Shaping a minibinder against an HxlR family regulator

The starting design is a helical minibinder of 91 residues. It rests mainly by its second helix against the target, an HxlR family transcriptional regulator from Pseudomonadota. All structures and changes in binding described here are computed, not measured.

Target sequence: MTAGQKCPVETTVDVTGGKWKPMIIYRLLDGPRRFGELRRLVGDPSQRSLTMQLRELEADGIVDREVFAEVPPRVEYSLTPFGQTLAPVLIAMRDWGIAFQKRRSQSEACLR

Starting design: GLAILRRLADIFANGSPDEIDDAMEWVYVTYFGGPDLDVDKAARRLSDQYGVSDAAARDFMRYFAEVYGRDADAESSRRLADLTRRLLASA

Modelled complex:
Amino acid sequence: MTAGQKCPVETTVDVTGGKWKPMIIYRLLDGPRRFGELRRLVGDPSQRSLTMQLRELEADGIVDREVFAEVPPRVEYSLTPFGQTLAPVLIAMRDWGIAFQKRRSQSEACLR
Amino acid sequence: GLAILRRLADIFANGSPDEIDDAMEWVYVTYFGGPDLDVDKAARRLSDQYGVSDAAARDFMRYFAEVYGRDADAESSRRLADLTRRLLASA
């Protein structure tokens, strides 16, 4: 066994983890979104921070950016077909989070 | 044509927070080539595309780069609207 071989769980964390990426992916599960709507839905990261997160997700093949001819042009973000395969992962994270919150105290925050 | 700039001025002056965010992202994607905010490059692209003055383009892109990446507020949106109108006046 060679040193430095990465556990696949670590790979998943590297691609989808952090403060904003799980919520970005989660909010795109239902379809494409414009930047402003996405920013609001993920909890108002700075514009530069959201752009950089989206660039990283795009570089990893998880998110697509599409530009439609309008005035001004409309920019939409969506999950790639490969990115969509993360749906059960995000749902499992949500379900575990629900169970954990119940153990500590009744909470409505994460579900709304 | 100048229709895009007229629409941008309206969005920055009167748009919803989502519309302003969308417009700012579009400006970033269109005129900046990477995470470094190269104001001079972006301004040249803007002036070449619309035939606006170099000075107006630099003023717009300098202020845009200054506010991009922090929470925009009503003052920054009004300033962007004013700078966009100056672009139009210089065409």
């Amino acid at each position: 066994m060679t040193a430095g071989q990465k556990c696949p769980v670590e790979t998943t964390v590297d691609v989808t983890g952090g403060k904003w990426k799980p919520m970005i992916i989660y909010r795109l599960l239902d379809g494409p979104r414009r930047f402003g709507e996405l920013r609001r839905l993920v909890g108002d990261p700075s514009q530069r921070s959201l752009t950089m997160q989206l660039r990283e997700l795009e570089a990893d093949g998880i998110v697509d950016r599409e530009v439609f001819a309008e005035v001004p042009p409309r920019v939409e973000y969506s999950l790639t077909p490969f990115g969509q395969t993360l749906a059960p992962v995000l749902i499992a994270m949500r379900d575990w989070g629900i169970a954990f919150q119940k153990r500590r105290s009744q909470s409505e925050a994460c579900l709304r | 044509g100048l229709a895009i700039l007229r629409r941008l001025a309206d969005i920055f002056a009167n748009g919803s927070p989502d519309e302003i965010d969308d417009a700012m992202e579009w400006v970033y994607v269109t005129y900046f080539g990477g995470p470094d905010l190269d104001v001079d490059k972006a301004a040249r692209r803007l002036s070449d595309q619309y035939g606006v003055s170099d000075a107006a383009a630099r003023d717009f892109m300098r202020y845009f780069a200054e506010v991009y990446g922090r929470d925009a507020d009503a003052e920054s949106s009004r300033r962007l609207a004013d700078l966009t109108r100056r672009l139009l006046a210089s065409a």

Binder helix 2 runs across target Arg34 to Arg40, the target helix bearing Gln47 and Thr51, and the neighbouring strands. Binder helix 1 meets a target loop at Val71 and Pro72, while helix 4 lies beside target Gln47 and Arg48. Each mutant makes one substitution in the best design so far and is compared with it.

1. What does proline in place of binder Glu25 do? The glutamate, in helix 2, touches target Phe35 and hydrogen-bonds to Thr51 and Tyr77. Result: The mutant is a much poorer predicted binder. It cannot be placed reliably on the target. Proline cannot make those bonds and probably distorts the helix too.

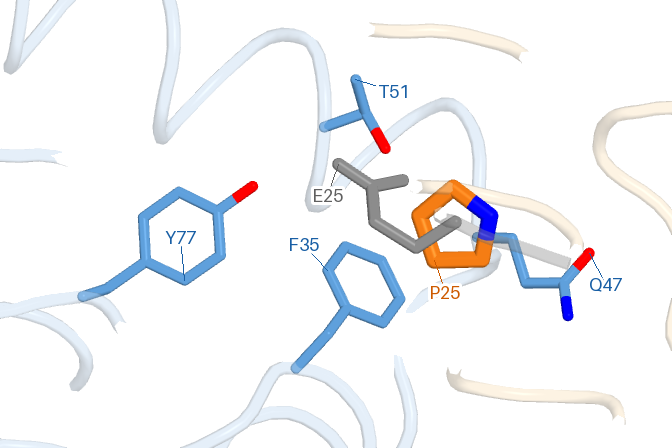
Proline (orange) in place of binder Glu25 (gray), with target Phe35, Gln47, Thr51 and Tyr77 in blue. Here and below, any dashes link polar atoms that lie close in one sampled model; the text goes by what most predictions agree on, which may be fewer bonds.

2. How does threonine in place of binder Asp22 fare? This helix 2 aspartate forms a salt bridge with target Arg34 and hydrogen-bonds to the backbone of Phe35 and Gly36. Result: The modelled interaction gets weaker. The binding geometry is uncertain, but neutral threonine probably cannot reproduce the carboxylate's bonds.

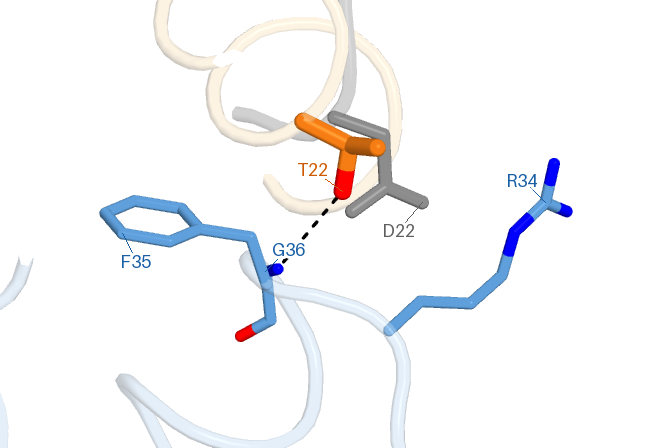
Threonine in place of binder Asp22, with target Arg34, Phe35 and Gly36.

3. What about leucine in place of binder Asp22, facing the same arginine and backbone? Result: This mutant is predicted to bind far more weakly. No dependable arrangement emerges. Leucine may crowd the target's polar backbone groups while offering them no partner.

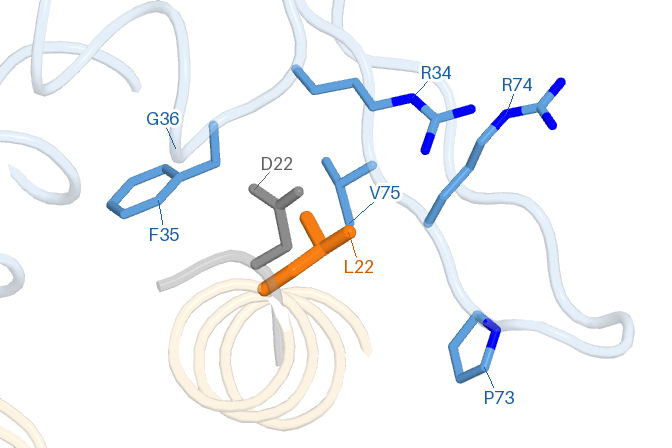
Leucine in place of binder Asp22, with target Arg34 to Gly36 and Pro73 to Val75.

4. What follows from aspartate in place of binder Ile4, which leans from helix 1 onto target Val71? Result: The substitution is predicted to be tolerated, but is not kept. Aspartate only grazes target Glu70 to Pro73, suggesting that the original contact contributes little.

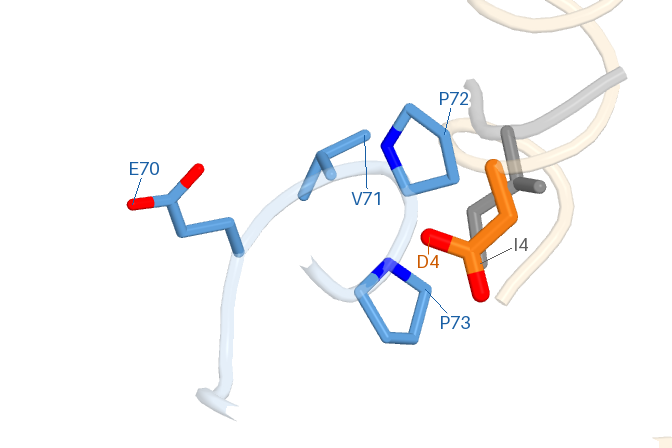
Aspartate in place of binder Ile4, with target Glu70 to Pro73.

5. How does tryptophan in place of binder Ile11, a helix 1 contact for target Pro72, compare? Result: Predicted binding is about the same, and isoleucine stays. The ring covers target Pro72 and Pro73, and other packing grows, but binder Asp22 loses its salt bridge. These changes may offset each other.

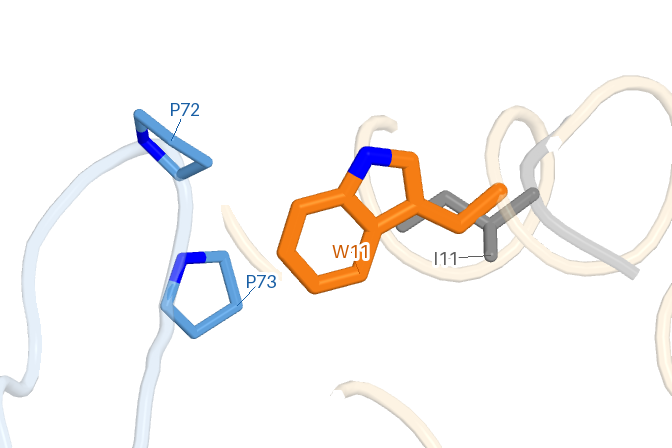
Tryptophan in place of binder Ile11, with target Pro72 and Pro73.

6. What happens with alanine in place of binder Asp22, the partner of target Arg34 and the adjoining backbone? Result: The mutant is a poorer predicted binder. Its placement is uncertain. Since small, polar and bulky replacements all fall short, the carboxylate itself probably matters.

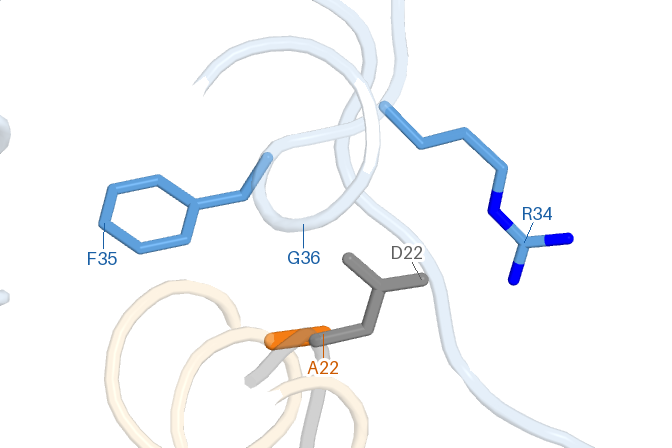
Alanine in place of binder Asp22, with target Arg34, Phe35 and Gly36.

7. What does tyrosine in place of binder Gly69 do? This helix 4 glycine scarcely reaches target Ser46 and Arg48. Result: The modelled interaction is essentially unchanged, so glycine stays. Tyrosine lies against target Arg48, apparently to little net effect.

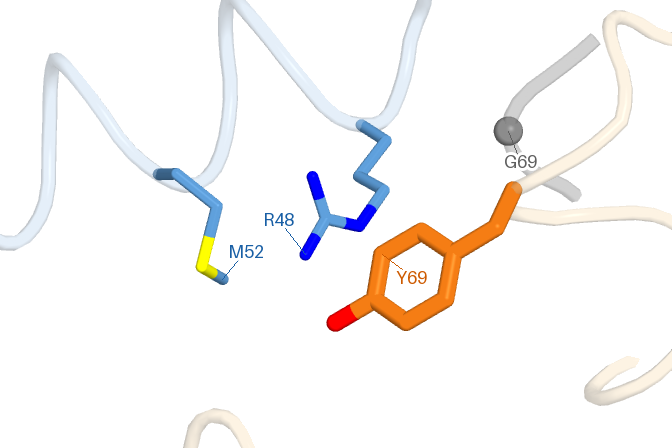
Tyrosine in place of binder Gly69, with target Arg48 and Met52.

8. How does phenylalanine in place of binder Tyr68 fare? The helix 4 tyrosine rests on target Gln47 and Arg48 and hydrogen-bonds to Thr51. Result: The mutant is predicted to bind much more tightly and becomes the best design so far. The ring keeps its packing without the hydrogen bond. Binder Glu25 gains a salt bridge to target Arg65, while binder Asp21, Glu25 and Tyr28 each lose a hydrogen bond. Burying the hydroxyl may have cost more than its bond repaid.

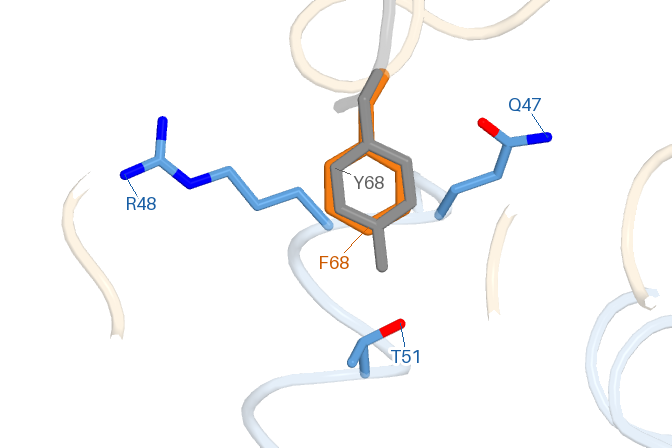
Phenylalanine in place of binder Tyr68, with target Gln47, Arg48 and Thr51.

9. What about histidine in place of binder Asp18? This helix 2 aspartate touches target Gly36 and forms a salt bridge with Arg40. Result: The substitution is predicted to be damaging. Histidine touches both residues and hydrogen-bonds to the arginine, but that probably cannot replace a charge pair.

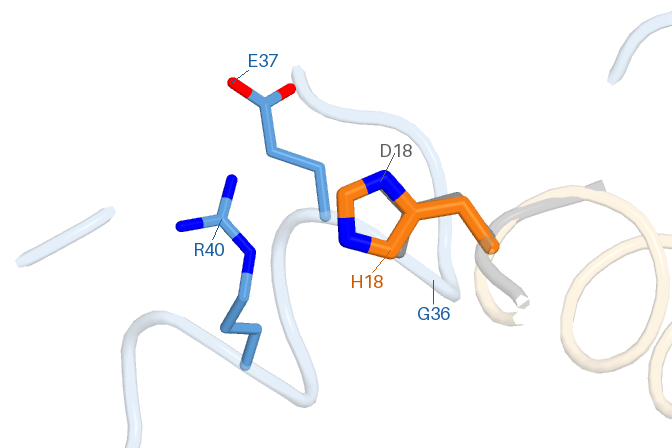
Histidine in place of binder Asp18, with target Gly36, Glu37 and Arg40.

10. What comes of methionine in place of binder Arg7, which extends from helix 1 along target Val71 and Pro72? Result: The modelled interaction gets weaker. Methionine keeps both contacts, while binder Leu8 parts from target Pro72. The contacts offer no clear explanation.

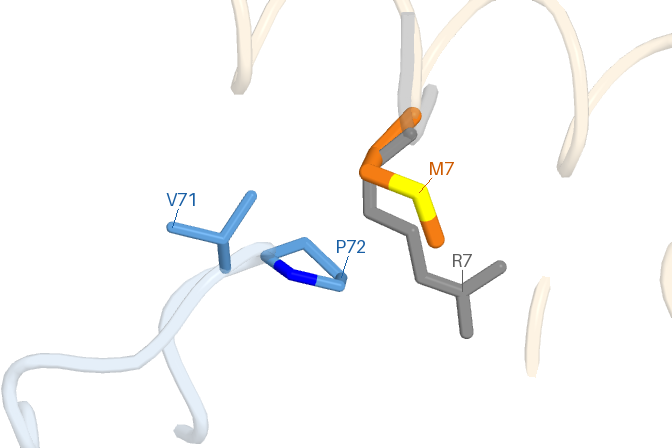
Methionine in place of binder Arg7, with target Val71 and Pro72.

11. And leucine in place of binder Arg7, against the same two loop residues? Result: Predicted binding holds about level, and arginine stays. Leucine touches target Val71 and Pro73, and binder Glu25 regains its hydrogen bond to target Thr51. Binder Leu8 again leaves target Pro72, so neither that loss nor the missing charge seems enough to explain the methionine result.

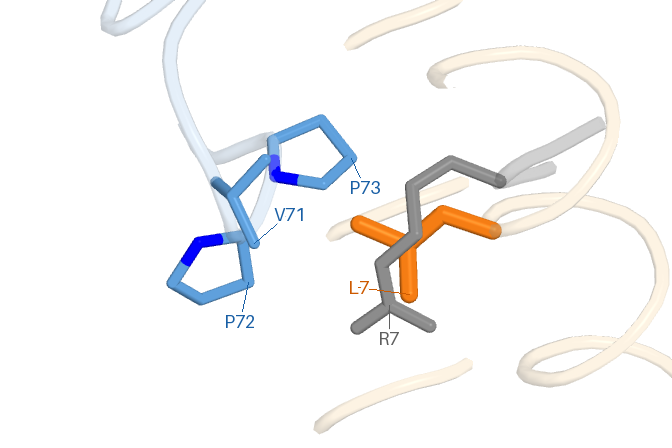
Leucine in place of binder Arg7, with target Val71, Pro72 and Pro73.

12. How does glutamine in place of binder Glu25 compare? The glutamate now touches target Phe35, hydrogen-bonds to Tyr77 and pairs with Arg65. Result: This mutant is predicted to bind more weakly. Glutamine keeps the packing and hydrogen-bonds to target Thr51 and Tyr77, but forms no salt bridge. With the shape so similar, the lost charge is the likely cause.

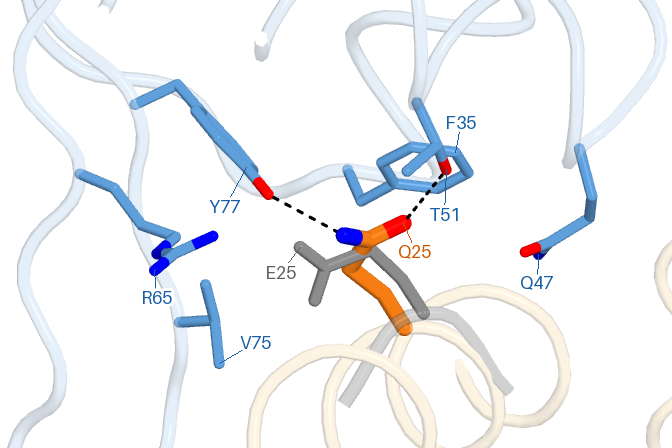
Glutamine in place of binder Glu25, with target Phe35, Thr51, Arg65 and Tyr77.

13. What does methionine in place of binder Glu25 do amid those same contacts? Result: The modelled interaction gets much weaker. Methionine fits against target Phe35, Thr51 and Val75, and binder Phe68 and Asp71 each lose a contact. Giving up hydrogen bonding as well as charge probably explains why it fares worse than glutamine.

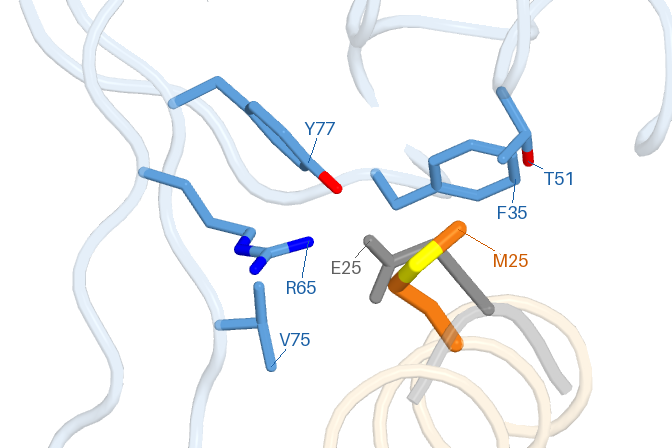
Methionine in place of binder Glu25, with target Phe35, Thr51, Arg65, Val75 and Tyr77.

14. What happens with valine in place of binder Asp21? This helix 2 aspartate touches target Phe35 and Gly36, forms a salt bridge with Arg39 and hydrogen-bonds to Gln47. Result: The substitution is predicted to be tolerated, though it is not carried forward. Valine sits against target Phe35 and Gln47, and this packing may make up for the lost polar bonds.

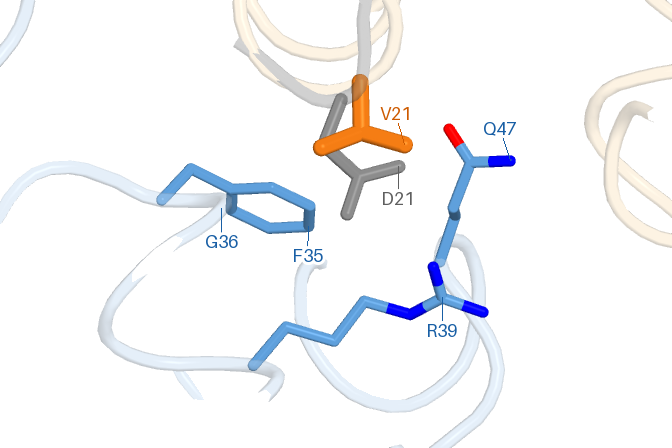
Valine in place of binder Asp21, with target Phe35, Gly36, Arg39 and Gln47.

15. How does glutamine in place of binder Val29, a helix 2 contact for target Arg65, fare? Result: The mutant is a poorer predicted binder. Glutamine still touches the arginine, but binder Glu25 loses its salt bridge there and nearby hydrogen bonds shift. The longer, polar side chain may unsettle this network.

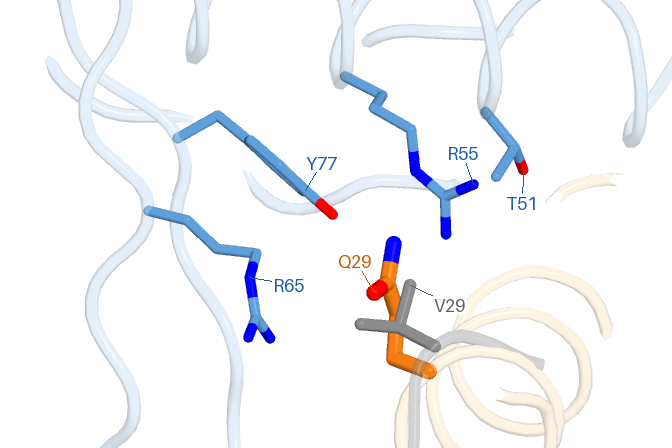
Glutamine in place of binder Val29, with target Thr51, Arg55, Arg65 and Tyr77.

16. What follows from proline in place of binder Asp18, which touches target Gly36 and pairs with Arg40? Result: The mutant is predicted to bind more weakly. Proline keeps only the glycine contact. As with histidine, the missing salt bridge is the likely reason.

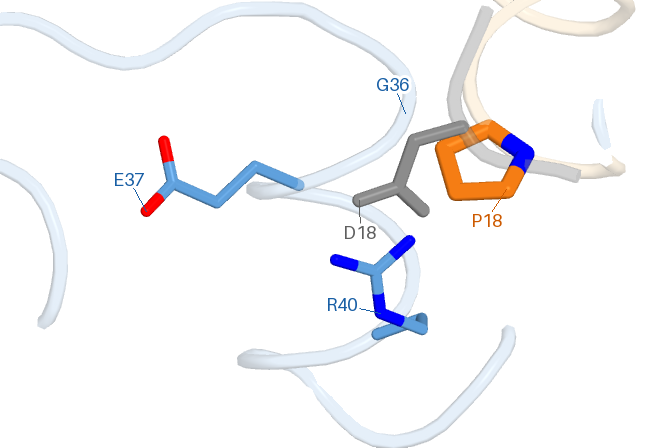
Proline in place of binder Asp18, with target Gly36, Glu37 and Arg40.

17. What does tyrosine in place of binder Trp26 do? This helix 2 tryptophan now rests on target Pro73. Result: The substitution is predicted to be advantageous and is kept. Tyrosine touches target Val67, Ala69, Pro73 and Arg74. Binder Ile4 gains contacts with the target loop, while binder Leu8 and Ile11 leave target Pro72. The smaller ring probably fits better against the loop and its flanking strands.

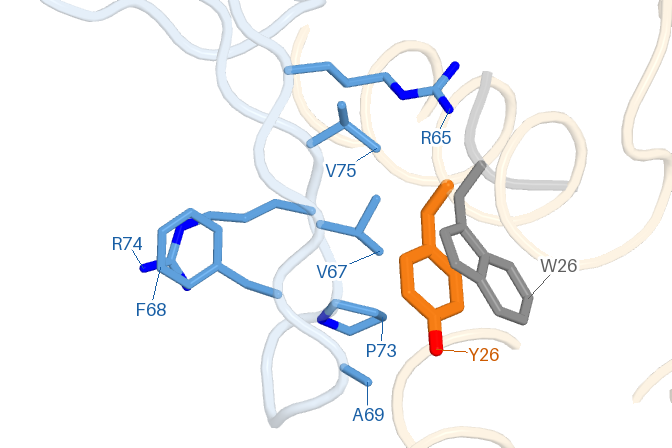
Tyrosine in place of binder Trp26, with target Val67, Ala69, Pro73 and Arg74.

The best design overall has phenylalanine in place of Tyr68 and tyrosine in place of Trp26. It is a far better predicted binder than the starting design, and its interface is modelled with confidence.

Final design: GLAILRRLADIFANGSPDEIDDAMEYVYVTYFGGPDLDVDKAARRLSDQYGVSDAAARDFMRYFAEVFGRDADAESSRRLADLTRRLLASA

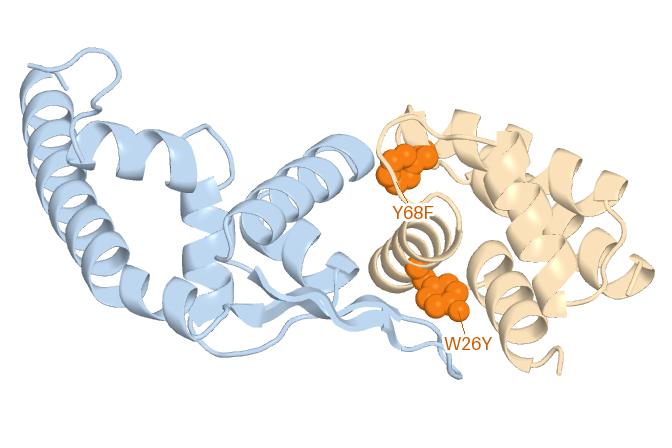
The final complex, with the target pale blue, the binder pale orange and side chains that differ from the start as orange spheres.

Against this target, the predictions favor three acidic side chains on binder helix 2. Asp18 pairs with target Arg40, and Asp22 engages target Arg34 and the Gly36 backbone. Binder Glu25 lies on target Phe35 and, in the final design, hydrogen-bonds to target Gln47, Thr51 and Tyr77. Every replacement tried at these three positions weakens predicted binding, especially leucine at 22 and proline or methionine at 25.

Around these acids, the predictions favor well-fitted packing: phenylalanine at binder position 68 against target Gln47, Arg48 and Thr51, tyrosine at 26 against the target's strands and loop, and valine rather than glutamine at 29. Binder positions 4, 11, 21 and 69 each accept the one alternative tried, without predicted gain, and position 7 accepts leucine but not methionine. Above all, the predictions argue against trading the three carboxylates for neutral side chains.